How do you get a helix to hold on to a surface that is partly greasy and partly charged? That was the problem posed by the competence protein ComN, from Bacillaceae. Its largely helical site set leucines, valines and a proline beside glutamates, lysines and an arginine, so covering the hydrocarbon meant living next to the charges.

The target sequence was: MAEIHPYDKYFQYLLPALKSKVEEFRLLNYGTIDIPSLWKYLTVKKWRKPAEDVHVYELVADILSIMPGDYMNYATIEAYRSPNWFEEVNEEELRELLGTKKN

We began with this 91-residue minibinder: MSRRERARRMFELIHRILQIYIELVEEKLEEIRESKDGDEDDEEYERAEEMAEMFKDQLEVLQIVFEDGDGDVIEVFEIIEEDAIRVARLF

In silico complex, binder last:
């Protein structure tokens, strides 16, 4: 199952704007994010319904207008949903680490 | 003044502002390098490097938006200018 987005063809044009946003996050102490993660946020969340007649300046505006808090909320939720290296840890092992109590 | 003429004038002003910010930050980087025996791991040095990179990236963004045409580019220029000023105040 390929995750292809209609705006992928604009990625190279938009790269300076993506870099600028990443740099802004670091300068404002929101930590380090990488370009692929920012692009995934845009294509999955912000551009769920891509327009057929879109302009580059509109996409730039979307990138530059990202609020750090909105991205951080998305990234937090995705960390809970995404498979990670912890996915291979079975539930029984996890319960033992947490002392078998839930709530 | 026409919308196209306003956009061109705004582009020229923001372009010059970004170039000035880059020059000031690069001058500061040189001063730090000379005074601390080139301690490039200093937190102040690293932040100045990041600021210079951001302003350079903003110059590229400004050019891309300007070349795209006359749409609502003035609004995007205003965002770029506002971001540049905000970052410059961290300096």

The binder's second helix ran along the site, from L27 of the target, past its E23, S20 and P16, to its V56 and Y57. The third helix lay alongside, meeting the target's Y57, L64 and L28. A script chose the mutations, and each variant was compared with the baseline, the best design up to that point. All the structures and changes in binding here were predicted, and none was measured.

## Position 23

With E23A, the binder appeared in the prediction to bind the target far less tightly, and we kept the starting design. This was the binder's own E23, in its first helix, and it had no lasting contact with the target. Yet with alanine there, the binder could no longer be placed reliably. The contacts did not explain this, although the glutamate may have mattered to the binder's own fold.

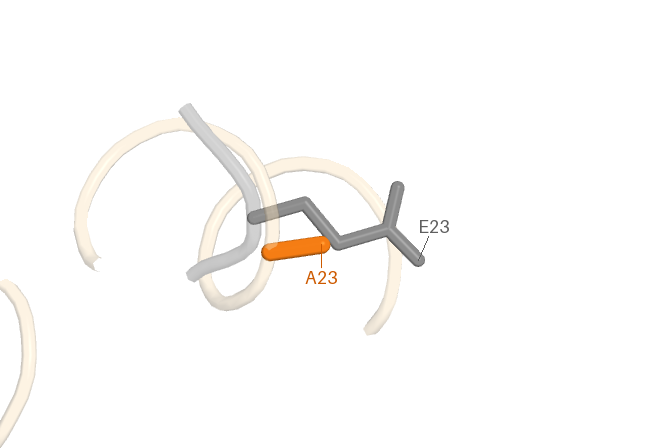
E23A laid onto the earlier design's pose, with the old side chain gray and the new one orange; target residues, blue in the close-ups, are too distant to be drawn here. Dashes in these pictures mark polar contacts in a single prediction; only those that persist from model to model count as bonds in the text.

## Position 83

The sequence containing D83R was predicted to bind more tightly, and it became the baseline. The aspartate, in the third helix, had sat close to the target's E24, acid against acid. Arginine made a salt bridge there, hydrogen-bonded to the target's S20 and lay against its L64. Turning repulsion into attraction plausibly outweighed the cost of approaching the target's positive K21. Elsewhere, the binder's E50 gained a salt bridge with the target's R26.

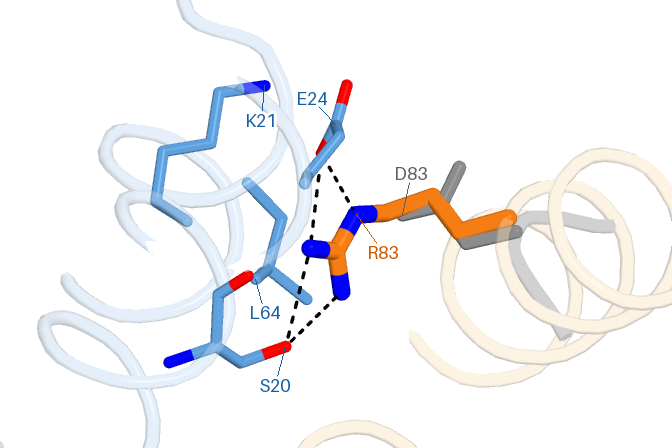
D83R, with target residues S20, K21, E24 and L64.

## Position 57

D57H in the binder, compared with the baseline, produced tighter predicted binding, and we carried it forward too. Here in the second helix was another aspartate near a target acid, this time E23. Histidine still rested against the target's K19 and S20, but it also hydrogen-bonded to that glutamate, so relief of repulsion was again a likely reason. The binder's M54 gained contacts with the same stretch, while its R83 let go of the target's S20 and L64.

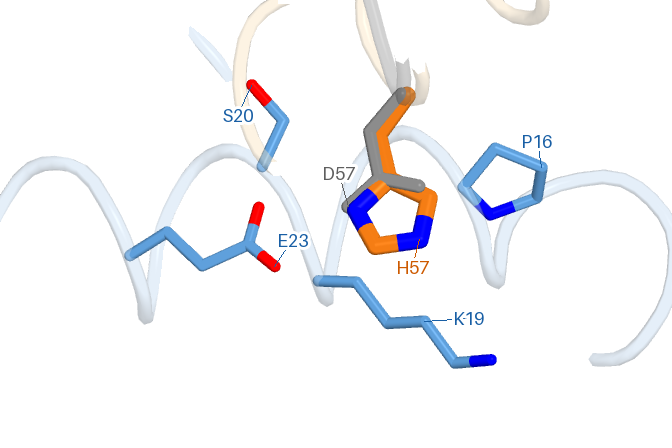
D57H, with target residues P16, K19, S20 and E23.

## Positions 50 and 68

Our model suggested that E50L with D68A hardly affected recognition of the target, so the baseline stood. Both lay in the second helix. Leucine covered the target's E23, R26 and L27 as the glutamate had, without the salt bridge to R26. Alanine still touched the target's V56 but gave up the hydrogen bond to its Y57 backbone. The binder's D70 picked up a bond to the backbone of that valine, which may have compensated.

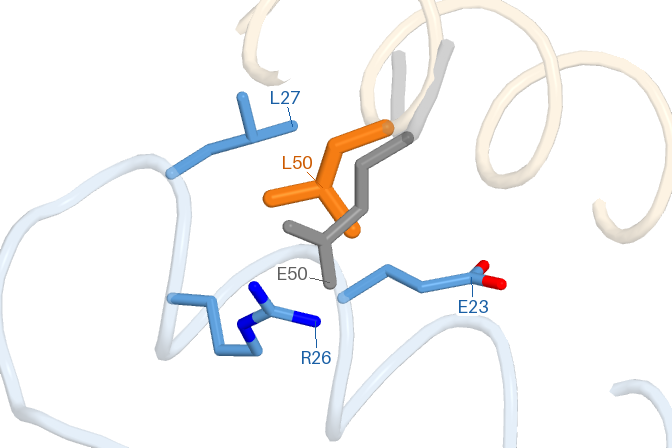
E50L, with target residues E23, R26 and L27.

## Position 61

With V61L, the binder was predicted to bind less tightly, and we set it aside. The valine, in the second helix, had rested on the target's P16 and A17. Leucine kept both and reached the target's V60 and L64 as well. So why the loss? The binder's M54 and H57 came away from the target's S20, which suggested that the extra bulk disturbed the seating of the helix.

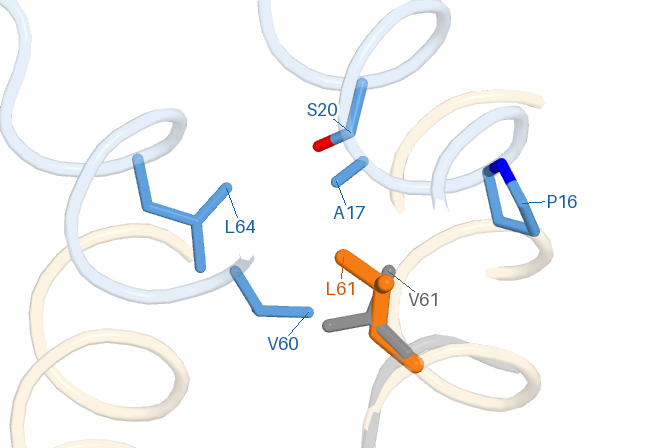
V61L, with target residues P16, A17, S20, V60 and L64.

## Position 65

The sequence containing V65Y bound far more loosely in the prediction and was dropped. This valine, one turn further along, had nestled against the target's Y57 and V60. With tyrosine, no dependable arrangement of the complex emerged, so we had no new contacts to inspect. Most likely the ring was too large for the space.

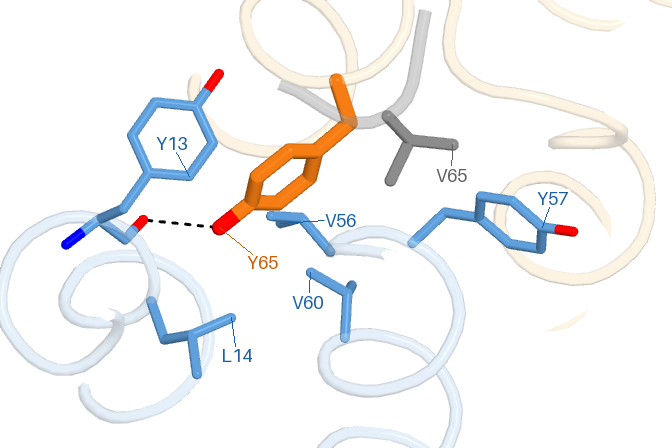
V65Y, with target residues Y13, L14, V56, Y57 and V60.

## Position 47

R47M, set against the baseline, produced roughly equivalent predicted binding and was not kept. Near one end of the second helix, the arginine had touched the target's L27 and hydrogen-bonded to its backbone. Methionine could not make that bond and only grazed the leucine. Apparently the bond was worth little, as is common where water can take its place.

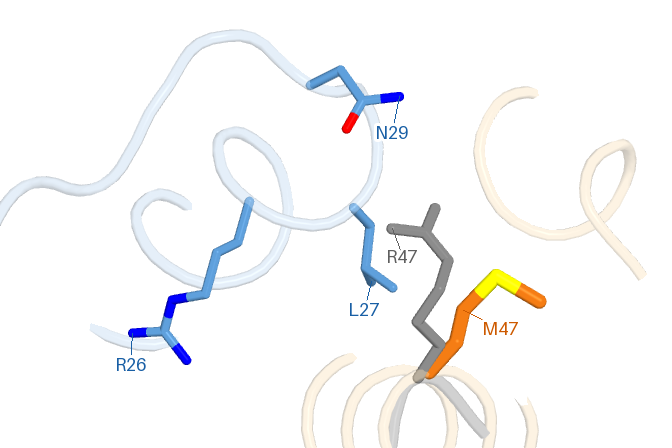
R47M, with target residues R26, L27 and N29.

## Position 60

Our model suggested that E60I left recognition essentially unchanged, and the baseline stayed. Glutamate and isoleucine both leaned on the target's P16 from the second helix, while the binder's I64 lost touch with that proline. A greasier side chain seemed to buy nothing overall, perhaps because the glutamate's carbon stem already did the job.

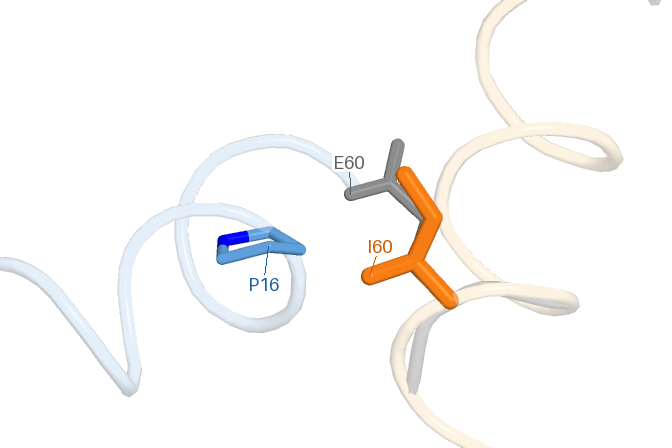
E60I, with target residue P16.

## Position 51

With M51K, the modelled binder held the target less tightly, and we kept the methionine. It had reached from the second helix to cover the target's L27, which lysine scarcely met. We inferred that a charged tip, preferring water, made a poor partner for that leucine. Notice that the binder's R83 regained its hydrogen bonds to the target's S20, and this did not rescue the variant.

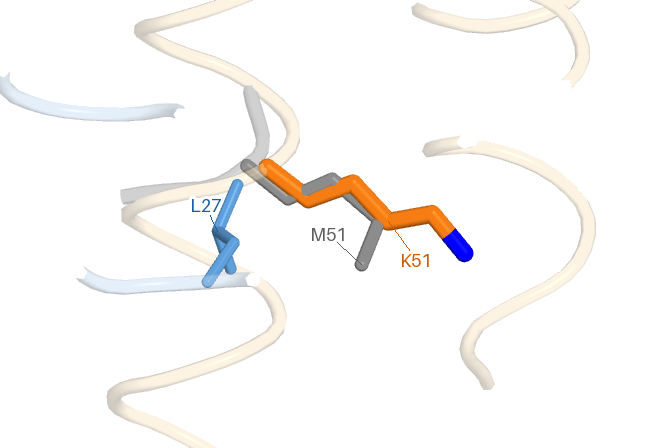
M51K, with target residue L27.

## Positions 51 and 53

The sequence containing M51L and E53K was predicted to bind more loosely and was not adopted. Leucine preserved the contact with the target's L27. The binder's E53 had been uncomfortably near the target's E23, and you might have expected lysine to form a salt bridge, but it merely lay against that glutamate. The binder's M54 also lost the target's S20. Because the mutations came together, we could not assign the loss to either.

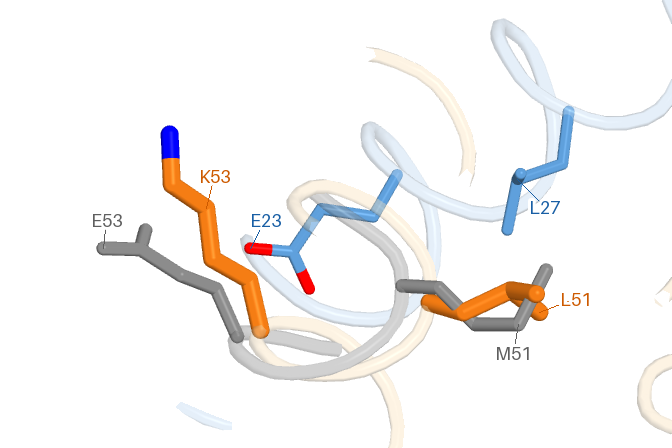
M51L and E53K, with target residues E23 and L27.

## Positions 53 and 58

E53S with Q58L, compared with the baseline, produced tighter predicted binding, and this variant became the new baseline. Serine replaced the repulsion from the target's E23 with a hydrogen bond. Further along the second helix, leucine settled against the target's S20, which glutamine had only brushed. The binder's V61 and V76 also gained contact with the target's V60. Both mutations made chemical sense, but neither was tested alone.

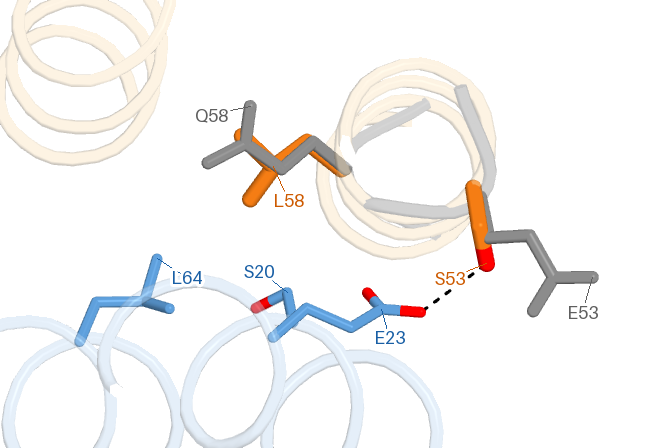
Q58L and E53S, with target residues S20, E23 and L64.

## Positions 60 and 64

Our model suggested that E60Y with I64K severely hindered recognition, and we discarded the pair. Both original side chains had rested on the target's P16. Tyrosine stayed there, but lysine went to the target's Y13, and the whole binder shifted. Its V61 and V76 lost the target's V60, and its R86 lost the target's L28. A bulky ring, a charge in a nonpolar spot, or both could have been responsible.

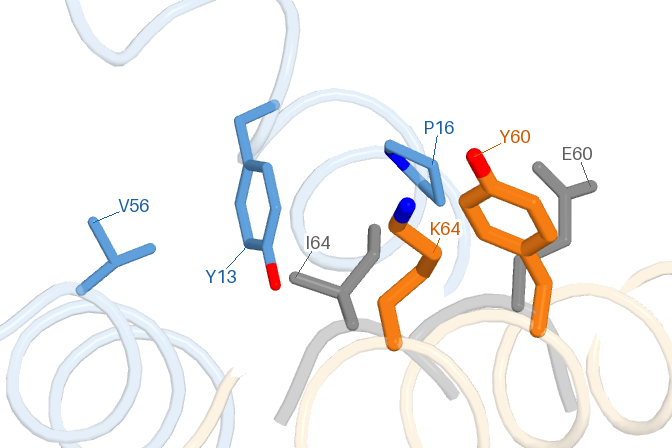
I64K and E60Y, with target residues Y13, P16 and V56.

## Position 69

With G69V, the binder appeared in the model to bind about as tightly, so we kept the glycine. It sat in the loop between the second and third helices, just skimming the target's Y57. Valine found no persistent partner, although the backbone of the binder's D72 gained a hydrogen bond to that tyrosine. The added side chain seemed to have nothing to cover.

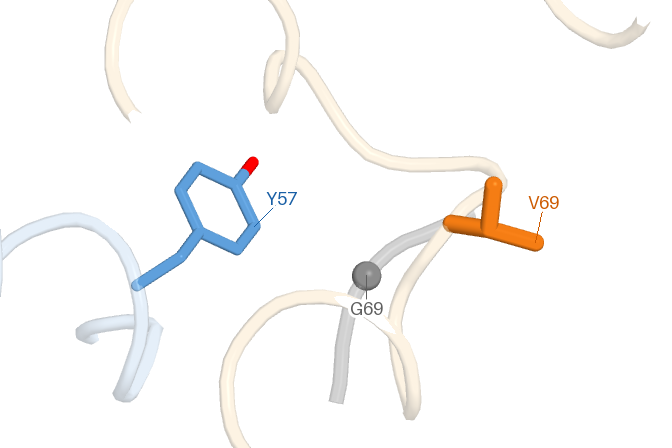
G69V, with target residue Y57.

## Positions 47 and 65

The sequence containing R47M and V65A bound with much the same predicted tightness and was not carried forward. Methionine again gave up the hydrogen bond to the target's L27 backbone. Alanine kept the target's Y57 but lost its V60, while the binder's L58 reached the target's L64. Since R47M alone had been neutral on an earlier baseline, position 65 seemed to tolerate shrinking far better than growing to tyrosine.

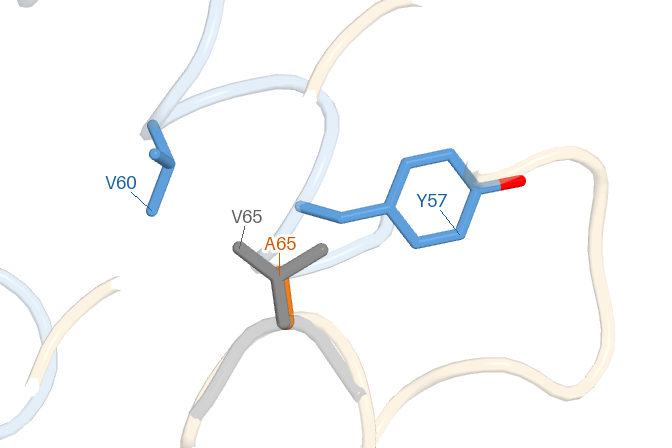
V65A, with target residues Y57 and V60.

## Position 50

E50N, measured against the baseline only by prediction, produced about equivalent binding, and the glutamate stayed. The shorter, neutral asparagine lost the target's R26, salt bridge included. It still touched the target's E23 and L27, and it hydrogen-bonded to the backbone of that E23. One polar interaction may simply have stood in for another.

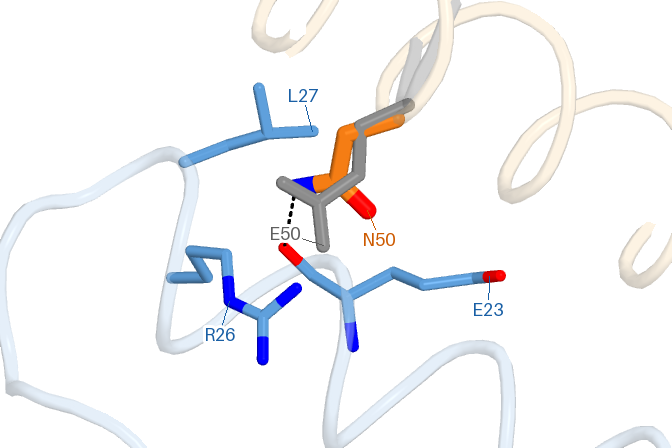
E50N, with target residues E23, R26 and L27.

## Position 50 again

Our model suggested that E50I made little difference to recognition, and it was not kept. Isoleucine lay against the target's E23, R26 and L27 with no salt bridge, and the binder's M54 slipped off that leucine. With asparagine and isoleucine both tolerated, and leucine too as part of a pair, the bridge looked dispensable.

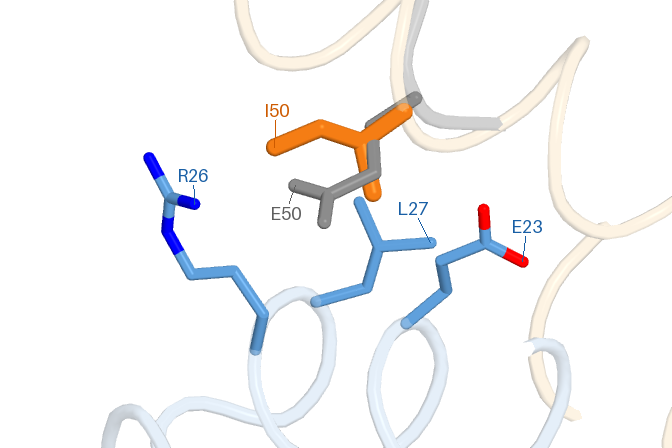
E50I, with target residues E23, R26 and L27.

## Position 47 again

With R47H, the binder was predicted to bind just about as tightly, leaving the baseline in place. Histidine rested against the target's L27 instead of hydrogen-bonding to its backbone, and the binder's V76 lost the target's V60. As with methionine, this end of the interface seemed undemanding.

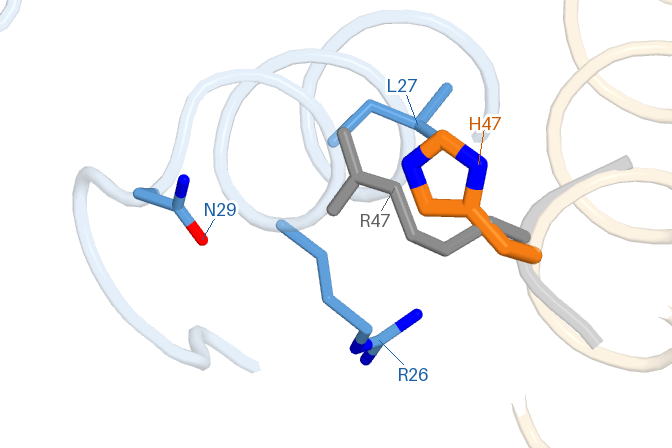
R47H, with target residues R26, L27 and N29.

## What the target asked for

The best design carried E53S, D57H, Q58L and D83R. It was predicted to bind far more tightly than the starting design, with a confidently modelled interface.

Its sequence was: MSRRERARRMFELIHRILQIYIELVEEKLEEIRESKDGDEDDEEYERAEEMASMFKHLLEVLQIVFEDGDGDVIEVFEIIEERAIRVARLF

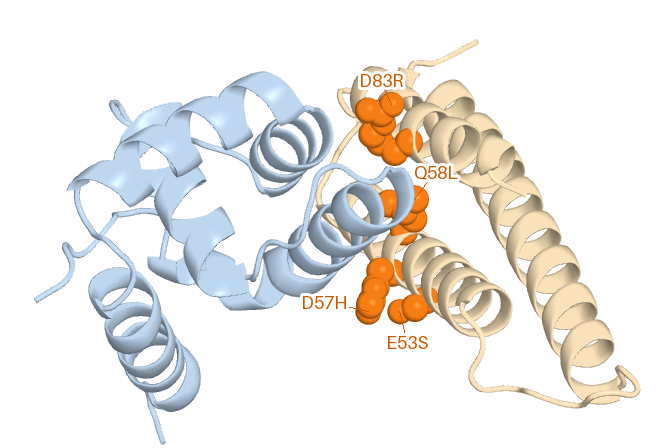
The whole final complex, with the target pale blue, the binder pale orange and the side chains that differ from the start as orange spheres.

So what would you take to your own design? Above all, the predictions favored answering the target's acidic pair, E23 and E24, with partners in place of more acids. That meant arginine at binder position 83 and histidine at 57, along with serine at 53 when accompanied by leucine at 58. Opposite charge was no guarantee, since lysine at 53 made no salt bridge in the one pairing tried.

On the nonpolar patches, the predictions favored a close fit. The binder's M51 and M54 covered the target's L27, its V61 and I64 met the target's P16, and its V65, V73, V76 and I79 lined the patch running from the target's Y57 to its L64. Binder positions 47, 50 and 69 accepted the replacements tried, as did 60 with isoleucine, but none of these brought a gain.

Finally, the predictions argued against lysine at binder position 51, leucine at 61, tyrosine at 65, and the pairing of tyrosine at 60 with lysine at 64. They also favored leaving the binder's own E23 alone, even though it made no steady contact with the target.